The target is a DUF6221 family protein from Rhodococcus jostii.

Target sequence: MNARDRRNDPPSIIEFLAARIDEDEADATTACAEESPHWLHHIDAGLVRPDTWCLNNGLHEWVADCLTDAGPHIARHDPARTLREVTAKRTILNEYRNLTQTIARDREKNPWFVDDDTYAAEAALRKVVTALAAVYADHPDYDQSWG

Starting antibody Fv, with the heavy and light chains each numbered sequentially: VH: QVQLVQSGAEVKKPGSSVKVSCKASGYSIRFMTIHWVRQAPGQGLEWIGYIFPYLGITEYNQKFKDKATITADESTNTAYMELSSLRSEDTAVYYCARLNPLRGYWGQGTLVTVSS VL: DIQMTQSPSTLSASVGDRVTITCSASSSVELLHWYQQKPGKAPKLLIYTADKLASGVPARFSGSGSGTEFTLTISSLQPDDFATYYCHQLGTPPLTFGQGTKVEVK

This is the structural model for those sequences.
């Protein structure tokens, strides 16, 4: 049990978000691996199902049996929507990561020179990334000081 | 439009101090790197130091480290430079400036005259 | 400290002349800017990073050079160009200026 493991450091907000986005992508990909990523709610039957349907063999694939009130919510948050949300979140995170890397390189080259436009952009993107991280505030690696 | 407006001219006696103000309008001073530059009569430009409030950074030319103190007040959007222990060779026009090559601005300058 | 030495200190020229001002650094400089200053006015940025034209600056101004030797050129001098010019290094504190070059009417 006393191996010198290297998991002493908590993740940065960038590492945290990247991991949560990857998890969301994996779950959504698994949920639609054999079926359409688009879900429909059949209000009269209390069912959520992929928008594809197999007529010729009598097979019906259901996502969930649900109370009427939950069905529209479940169908609205289908794998297709989740994957679009993943793409959007990853784009935002990559912009922030690229900006922080630019700041780091500029500091190494000219440690006393401050490009204040770059830091204004960093401050704005930091707020956006902080808001995105709060979506995952129930995760044990979430750092309450980010809020 | 962004402007840097400095306080008016000062006449001071040797040994006293002066505090020059530099009020920004049109954009938050929090994200401005505000430099101070002086120009003695008939002389060239000399860099004093800068402040960047967002990171809480001040940097000084070593020549002025014990002479100048640069601060900022974000609530009034104003940067300040205080000169202590004034001597006649401190007589100069003092500029505040944002030296950003794309969004840079200079204040109009403040003449500080030190004479007995 | 990096010393910035400009040459010439004073230059007499006529409208239409090609004007060349040089700036020599005592050691290598990566960030070099050129400023124009008229009497009673604050400096105005002309060229940044040795060779990039600042916004609103006429195309007759150009800059070149790297390392320790830099040049500001005015291709055809205009009446508005009679002024004092400074180079300024922002690479290594203290962020030193050259001593200036006054361009005056011949």
């Amino acid at each position: 049990m006393n191996a010198r493991d290297r998991r002493n450091d908590p993740p940065s907000i960038i590492e945290f978000l990247a991991a949560r986005i990857d998890e969301d992508e994996a779950d959504a990909t698994t949920a639609c691996a054999e079926e359409s990523p688009h879900w429909l709610h059949h209000i009269d039957a209390g069912l959520v199902r992929p928008d594809t349907w197999c007529l010729n063999n009598g097979l019906h694939e259901w996502v969930a049996d649900c109370l009427t009130d939950a069905g529209p919510h479940i169908a609205r948050h289908d794998p297709a929507r989740t994957l679009r949300e993943v793409t959007a979140k990853r784009t935002i995170l990559n912009e922030y990561r690229n900006l922080t890397q630019t700041i780091a390189r500029d500091r190494e080259k000219n440690p006393w020179f401050v490009d204040d436009d770059t830091y204004a952009a960093e401050a704005a993107l930091r707020k956006v990334v902080t808001a995105l991280a709060a979506v995952y505030a129930d995760h044990p690696d979430y750092d309450q000081s980010w809020g | 439009q962004v402007q840097l407006v400095q306080s008016g001219a000062e006449v001071k006696k040797p040994g006293s101090s002066v505090k020059v103000s530099c009020k920004a309008s049109g954009y938050s001073i929090r994200f401005m790197t505000i430099h101070w530059v002086r120009q003695a009569p008939g002389q060239g430009l000399e860099w004093i130091g800068y402040i960047f409030p967002y990171l809480g950074i001040t940097e000084y030319n070593q020549k002025f480290k014990d002479k100048a103190t640069i601060t900022a007040d974000e609530s009034t959007n104003t940067a300040y430079m205080e000169l202590s222990s004034l001597r006649s060779e401190d007589t100069a026009v003092y500029y505040c400036a944002r030296l950003n090559p794309l969004r840079g601005y200079w204040g109009q300058g403040t003449l500080v005259t030190v004479s007995s | 400290d990096i010393q910035m030495t400009q040459s010439p200190s004073t230059l007499s020229a006529s409208v239409g002349d090609r004007v060349t001002i040089t700036c020599s650094a005592s050691s290598s400089v990566e960030l070099l800017h050129w400023y124009q200053q008229k009497p009673g006015k604050a400096p105005k940025l002309l060229i940044y990073t040795a060779d990039k034209l600042a916004s609103g600056v006429p195309a007759r101004f150009s800059g070149s050079g790297s390392g320790t030797e830099f040049t500001l050129t005015i291709s055809s001098l205009q009446p508005d160009d009679f002024a004092t010019y400074y180079c300024h290094q922002l690479g290594t504190p203290p962020l030193t200026f050259g001593q200036g070059t006054k361009v005056e009417v011949k």

All structures and outcomes here come from computation, not from experiment.

## Round 1: Heavy 27 and 32

Heavy Y27L and M32L replace two CDR-H1 residues that only graze the target, Tyr27 at Ala120 and Met32 at Asp116. Carrying both mutations, the binder is predicted to interact more weakly than the starting design, which remains the lead.

The variant has no reliable pose. Such faint contacts don't explain the loss, though either residue might help shape the loop.

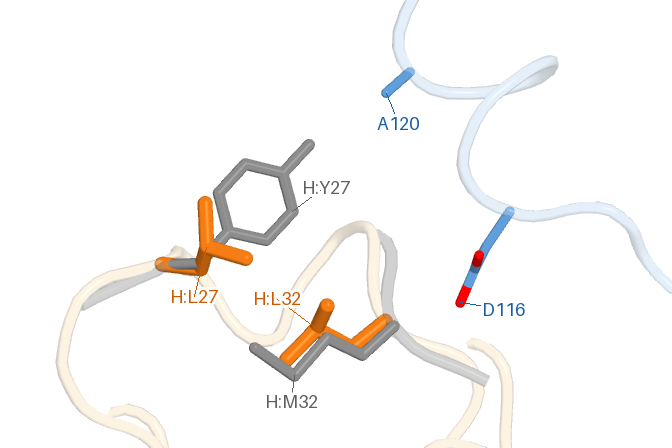
Heavy M32L and Y27L near Asp116 and Ala120, with old side chains in gray, new ones in orange and target residues in blue. In every panel, a dashed line is a polar contact in that particular model; the discussion ignores those that don't recur across predictions.

## Round 2: Heavy 52

Heavy F52Y adds a hydroxyl to a CDR-H2 ring that rests against the target's Val114, Asp116 and Tyr119. As a result, much of the predicted affinity is lost.

No convincing complex emerges. The site may be too snug for the extra oxygen, or may bury it without a hydrogen-bond partner.

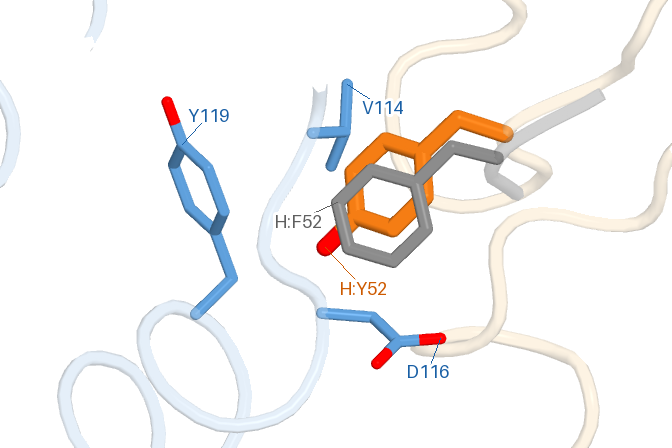
Heavy F52Y laid onto the earlier pose, with target Val114, Asp116 and Tyr119.

## Round 3: Heavy 98

Heavy R98N replaces a CDR-H3 arginine that forms salt bridges with the target's Asp116 and Asp117. In this variant, modelled recognition is far poorer than in the current lead.

Its placement is uncertain. Asparagine is short and neutral, and in this version of the interface, probably nothing makes up for the missing arginine.

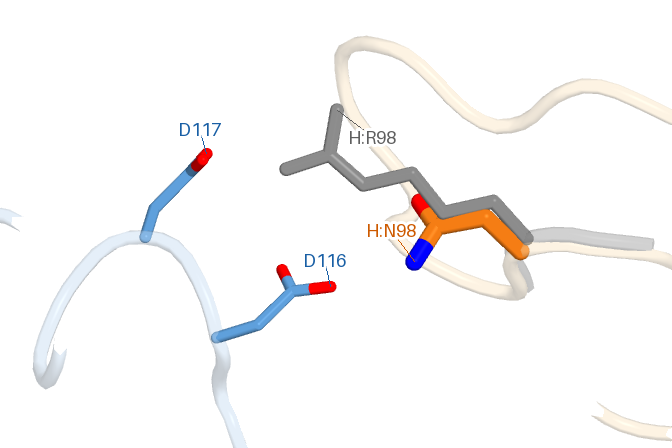
Heavy R98N laid onto the earlier pose, with target Asp116 and Asp117.

## Round 4: Heavy 55

Heavy L55I moves the branch point of a side chain that leans on the target's Tyr119. Carrying it, the binder forms a stronger predicted interaction and becomes the current lead.

Ile55 keeps the Tyr119 contact, and heavy Tyr50 now packs against the target's Trp112. The new shape may let CDR-H2 settle a little differently.

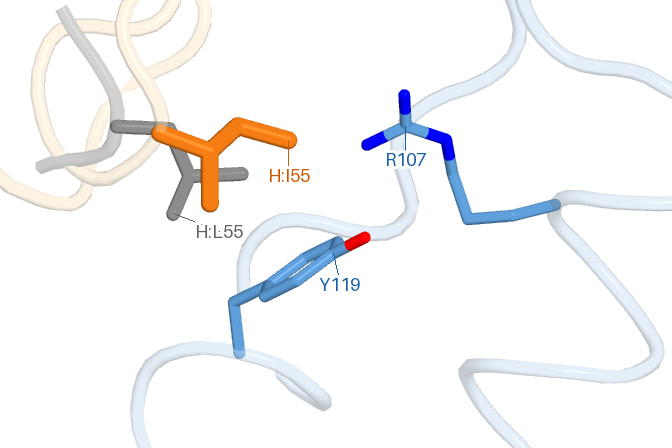
Heavy L55I with target Arg107 and Tyr119.

## Round 5: Heavy 101 and light 93

Heavy P101V changes a proline with no lasting target contact, and light P93I changes one that lies against the target's Trp112. With this pair, predicted affinity is neither gained nor lost to any clear degree, so the lead stands.

Light Ile93 still meets Trp112, heavy Val101 finds no steady partner, and heavy Tyr50 loses its packing on Trp112. Exchanging one nonpolar contact for another seems to add little.

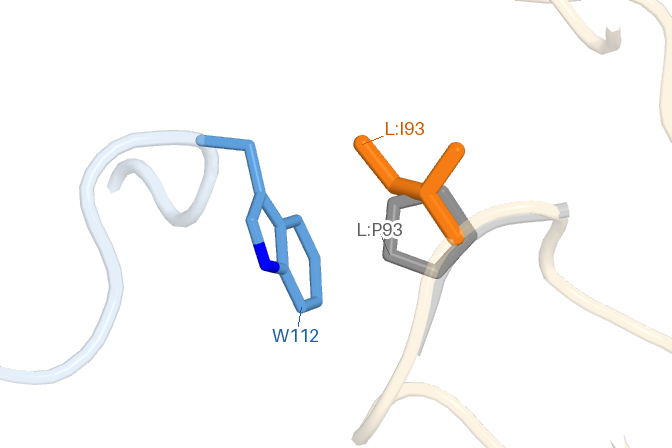
Light P93I beside target Trp112.

## Round 6: Heavy 27, 33 and 100, light 31

This round combines heavy Y27E, T33I and N100Y with light L31I. Heavy Tyr27 brushes the target's Ala120, heavy Thr33 hydrogen-bonds to Asp116, and heavy Asn100 bonds to Asp116 and Asp117. Light Leu31 sits against Phe113. In the combined variant, predicted recognition is far poorer than in the lead.

No dependable pose is found. A bulky ring in place of Asn100, or a new negative charge near an acidic patch, could be responsible, but no mutation can be singled out.

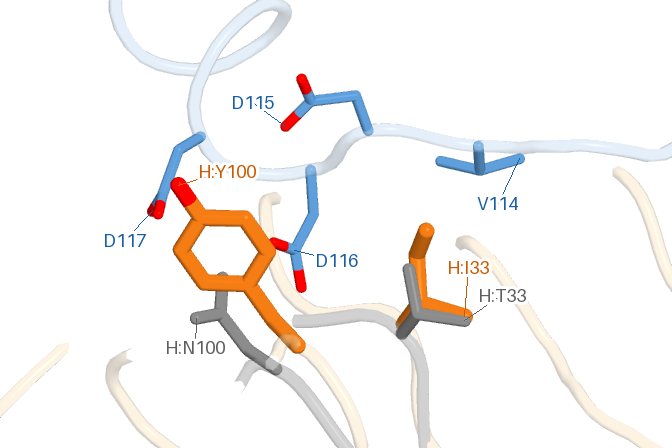
Heavy N100Y and T33I laid onto the earlier pose, with target Val114, Asp115, Asp116 and Asp117.

## Round 7: Heavy 33 and 101

Heavy T33I and P101V now appear together. Thr33 hydrogen-bonds to the target's Asp116, while Pro101 has no regular partner. Carrying the pair, the binder is predicted to interact more strongly, and it takes over as the lead.

The pose shifts. Heavy Ile33 packs against the target's Pro111 and Trp112. Heavy Val101 lies along Phe113, Val114 and Asp115 and makes a backbone-to-backbone hydrogen bond with Trp112. Heavy Tyr27 gains hydrogen bonds to Asp117 and the Asp116 backbone. In exchange, heavy Tyr50 and Phe52 leave Val114, and Tyr50 gives up its bond to the Trp112 backbone.

Unlike proline, valine has a backbone NH to donate, and isoleucine suits the target's nonpolar rings. Neither mutation helped in its earlier company, so the gain may depend on having both.

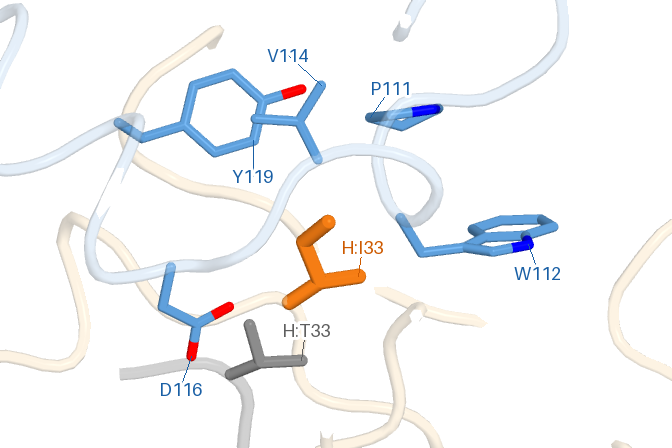
Heavy T33I with target Pro111, Trp112, Val114, Asp116 and Tyr119.

## Round 8: Heavy 102 and light 90

Heavy L102I alters a leucine touching the target's Asp115, and light L90F alters one whose backbone hydrogen-bonds to Trp112. As a result, computed affinity falls sharply.

Both contacts survive, and light Phe90 adds packing against Trp112, but heavy Val101 loses touch with Val114. That seems little to explain so large a drop, although either new shape could be crowding CDR-H3.

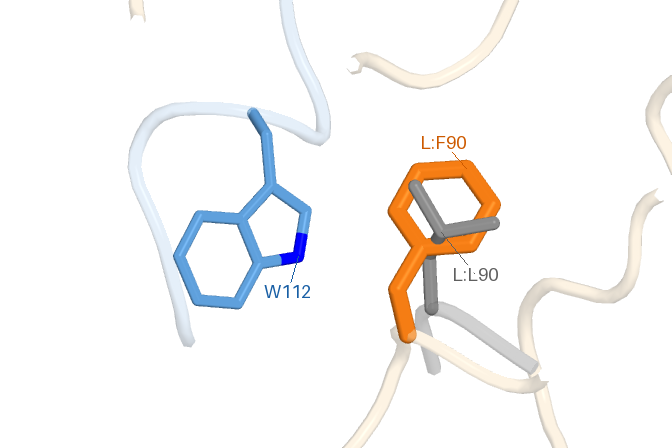
Light L90F beside target Trp112.

## Round 9: Heavy 32, 52 and 101, light 30

The mutations are heavy M32Y, F52L and V101P, plus light E30D. Heavy Met32 skims the target's Asp116, heavy Phe52 now rests on Pro111 and Tyr119, and heavy Val101 follows the stretch from Trp112 to Asp115. Light Glu30 forms a salt bridge with Lys109. In this variant, predicted recognition is much poorer than in the lead.

The pose is unresolved. Proline removes the backbone NH at heavy 101, leucine lacks Phe52's flat ring, and aspartate has less reach toward Lys109. Any of these might contribute.

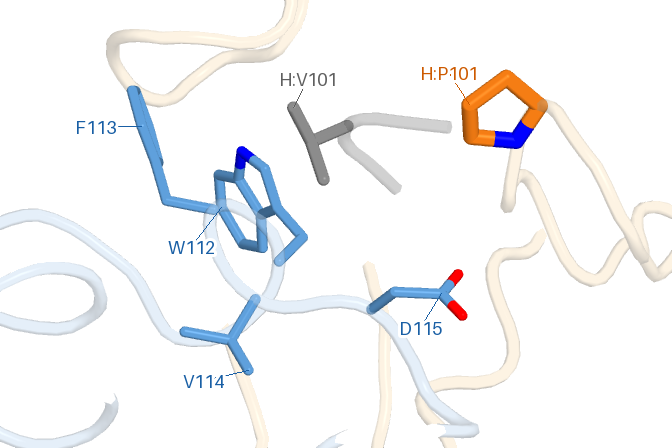
Heavy V101P laid onto the earlier pose, with target Trp112, Phe113, Val114 and Asp115.

## Round 10: Heavy 31 and 100, light 30 and 90

Heavy F31I and N100R join light E30D and L90I. Heavy Phe31 covers the target's Tyr119, Ala120 and Ala123, while heavy Asn100 touches Trp112 and hydrogen-bonds to Asp115 and Asp116. Light Glu30 pairs with Lys109, and the light Leu90 backbone bonds to Trp112. Carrying all four, the binder forms a far weaker predicted interaction than the lead.

The model cannot place it with confidence. Arginine suits an acidic patch in charge, but may be too long for Asn100's spot. The other mutations could share the blame.

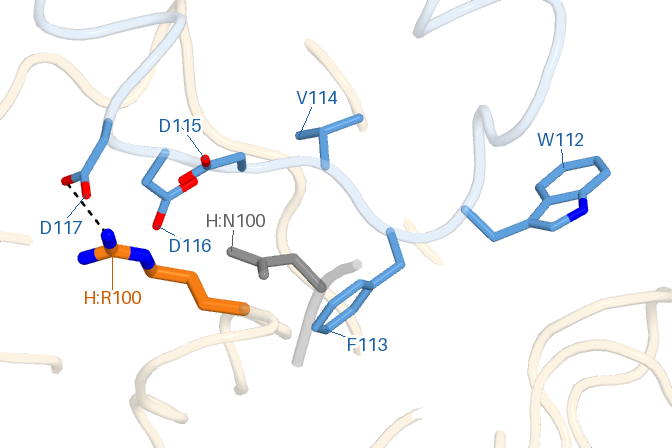
Heavy N100R with target residues Trp112 through Asp117.

## Round 11: Heavy 53, 55 and 98, light 92

Here heavy P53L, I55L and R98L come with light T92S. Heavy Pro53 and light Thr92 have no consistent contacts, heavy Ile55 now lies against the target's Arg107, and heavy Arg98 forms a salt bridge with Asp116. As a result of this set, predicted affinity is gained, and all four carry forward into a new lead.

Heavy Leu55, the original residue, stays on Arg107, and heavy Leu53 makes no steady contact. Heavy Leu98 only grazes Asp116, as light Ser92 does Asn110. Heavy Arg103 trades its salt bridge with Asp115 for one with Asp116, and heavy Asn100 loses its bond to Asp115.

Arg103 appears to take over from Arg98, which may be why an arginine that mattered in round 3 can now go. Which mutation brings the gain is unclear.

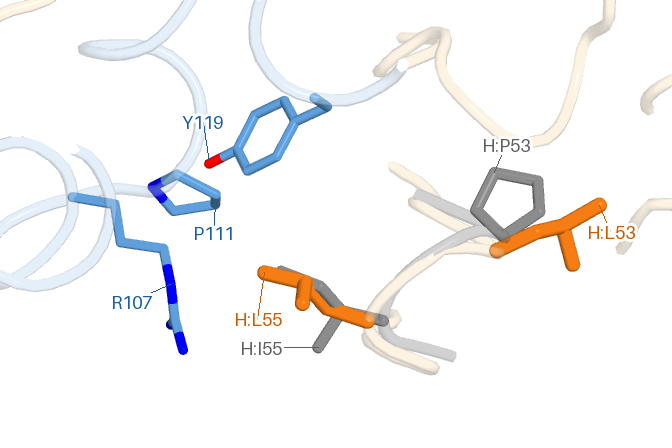
Heavy I55L and P53L with target Arg107, Pro111 and Tyr119.

## Round 12: Heavy 100, light 90, 91 and 93

Heavy N100S accompanies light L90P, G91S and P93T. Heavy Asn100 touches the target's Trp112 and Asp115 and bonds to Asp116. In CDR-L3, the Leu90 and Gly91 backbones hydrogen-bond to Trp112 and Asn110 respectively, and Pro93 packs against both. In this variant, modelled recognition is far poorer than in the lead.

No clear binding mode appears. Moving a proline and replacing a glycine could reshape CDR-L3, and serine at heavy 100 may fall short of Asp116.

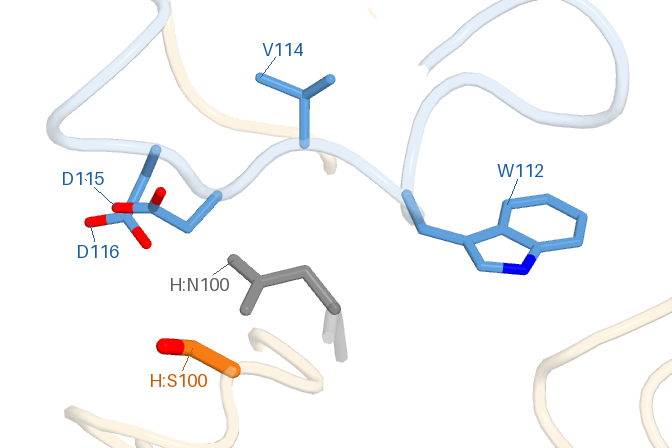
Heavy N100S laid onto the earlier pose, with target Trp112, Val114, Asp115 and Asp116.

## Round 13: Heavy 103 and light 31

Heavy R103H replaces the arginine bridging the target's Asp116 and Asp117, and light L31G strips away a side chain resting on Phe113. Carrying these, the binder is expected to interact far more weakly than the lead.

There is no trustworthy pose. Histidine is shorter and mostly neutral, and glycine offers Phe113 little surface, so either could account for the loss.

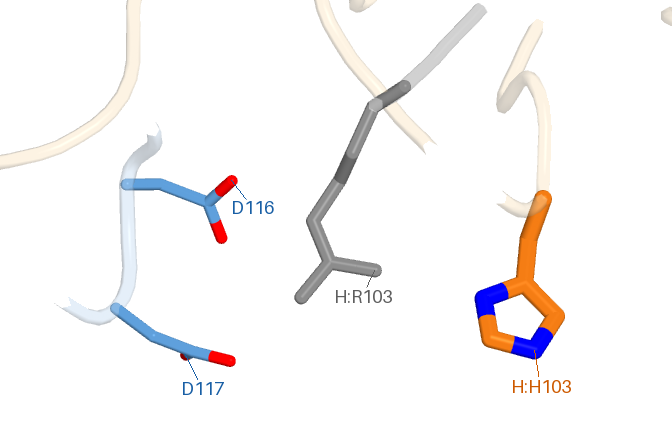
Heavy R103H laid onto the earlier pose, with target Asp116 and Asp117.

## Round 14: Heavy 31 and 100

Heavy F31W enlarges the ring on the target's Tyr119, Ala120 and Ala123. Heavy N100I replaces the amide that bonds to Asp116 beside Trp112 and Asp115. As a result, predicted affinity drops steeply.

The complex cannot be modelled reliably. Isoleucine's side chain cannot hydrogen-bond, and tryptophan may be too large to lie against the helix, but the two effects can't be separated.

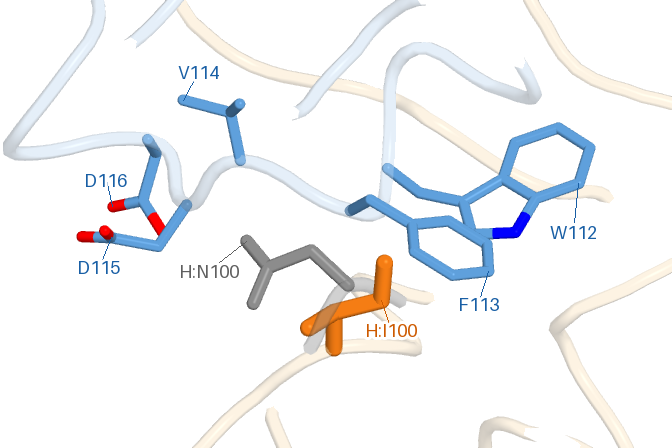
Heavy N100I laid onto the earlier pose, with target residues Trp112 through Asp116.

## What this target wants

The best design comes from round 11. It differs from the start by heavy T33I, P53L, R98L and P101V and light T92S, and it is predicted to bind far better, with a confidently modelled interface.

Final sequence: VH: QVQLVQSGAEVKKPGSSVKVSCKASGYSIRFMIIHWVRQAPGQGLEWIGYIFLYLGITEYNQKFKDKATITADESTNTAYMELSSLRSEDTAVYYCALLNVLRGYWGQGTLVTVSS VL: DIQMTQSPSTLSASVGDRVTITCSASSSVELLHWYQQKPGKAPKLLIYTADKLASGVPARFSGSGSGTEFTLTISSLQPDDFATYYCHQLGSPPLTFGQGTKVEVK

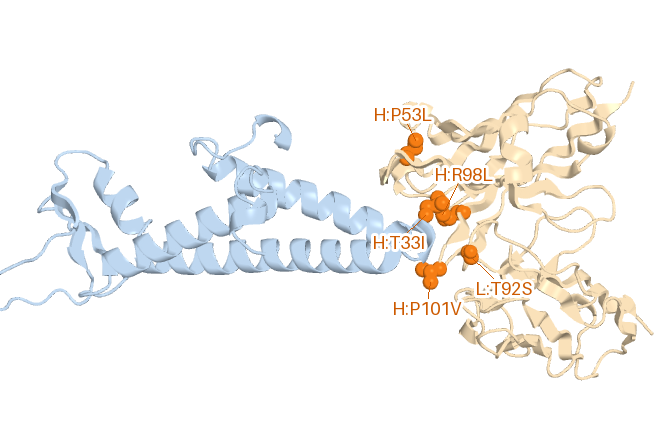
The final complex, with the target in pale blue, the binder in pale orange and side chains that differ from the start as orange spheres.

The predictions favor a largely nonpolar cradle for the target's Trp112, built from heavy Ile33, His35 and Tyr50 and light Leu90, Pro93 and Leu95. Heavy Val101 and light Leu90 and Gly91 hold this stretch through backbone hydrogen bonds. Light Leu31 covers the target's Phe113, and light Glu30 supplies a negative charge for Lys109.

At the target's Asp116 and Asp117, the favored partners are a long positive side chain at heavy 103, a compact amide at heavy 100 and a tyrosine at heavy 27. Around the target's Tyr119, they are aromatic: heavy Phe31, Phe52 and Tyr54, the last also bonding to Glu122.

The predictions argue against a hydroxyl on heavy Phe52, and against removing an arginine from the acidic patch unless another can take its place. Every variant replacing heavy Asn100, heavy Phe31 or light Leu90 also fares far worse, as does the one restoring proline at heavy 101, though all of these carry other mutations too.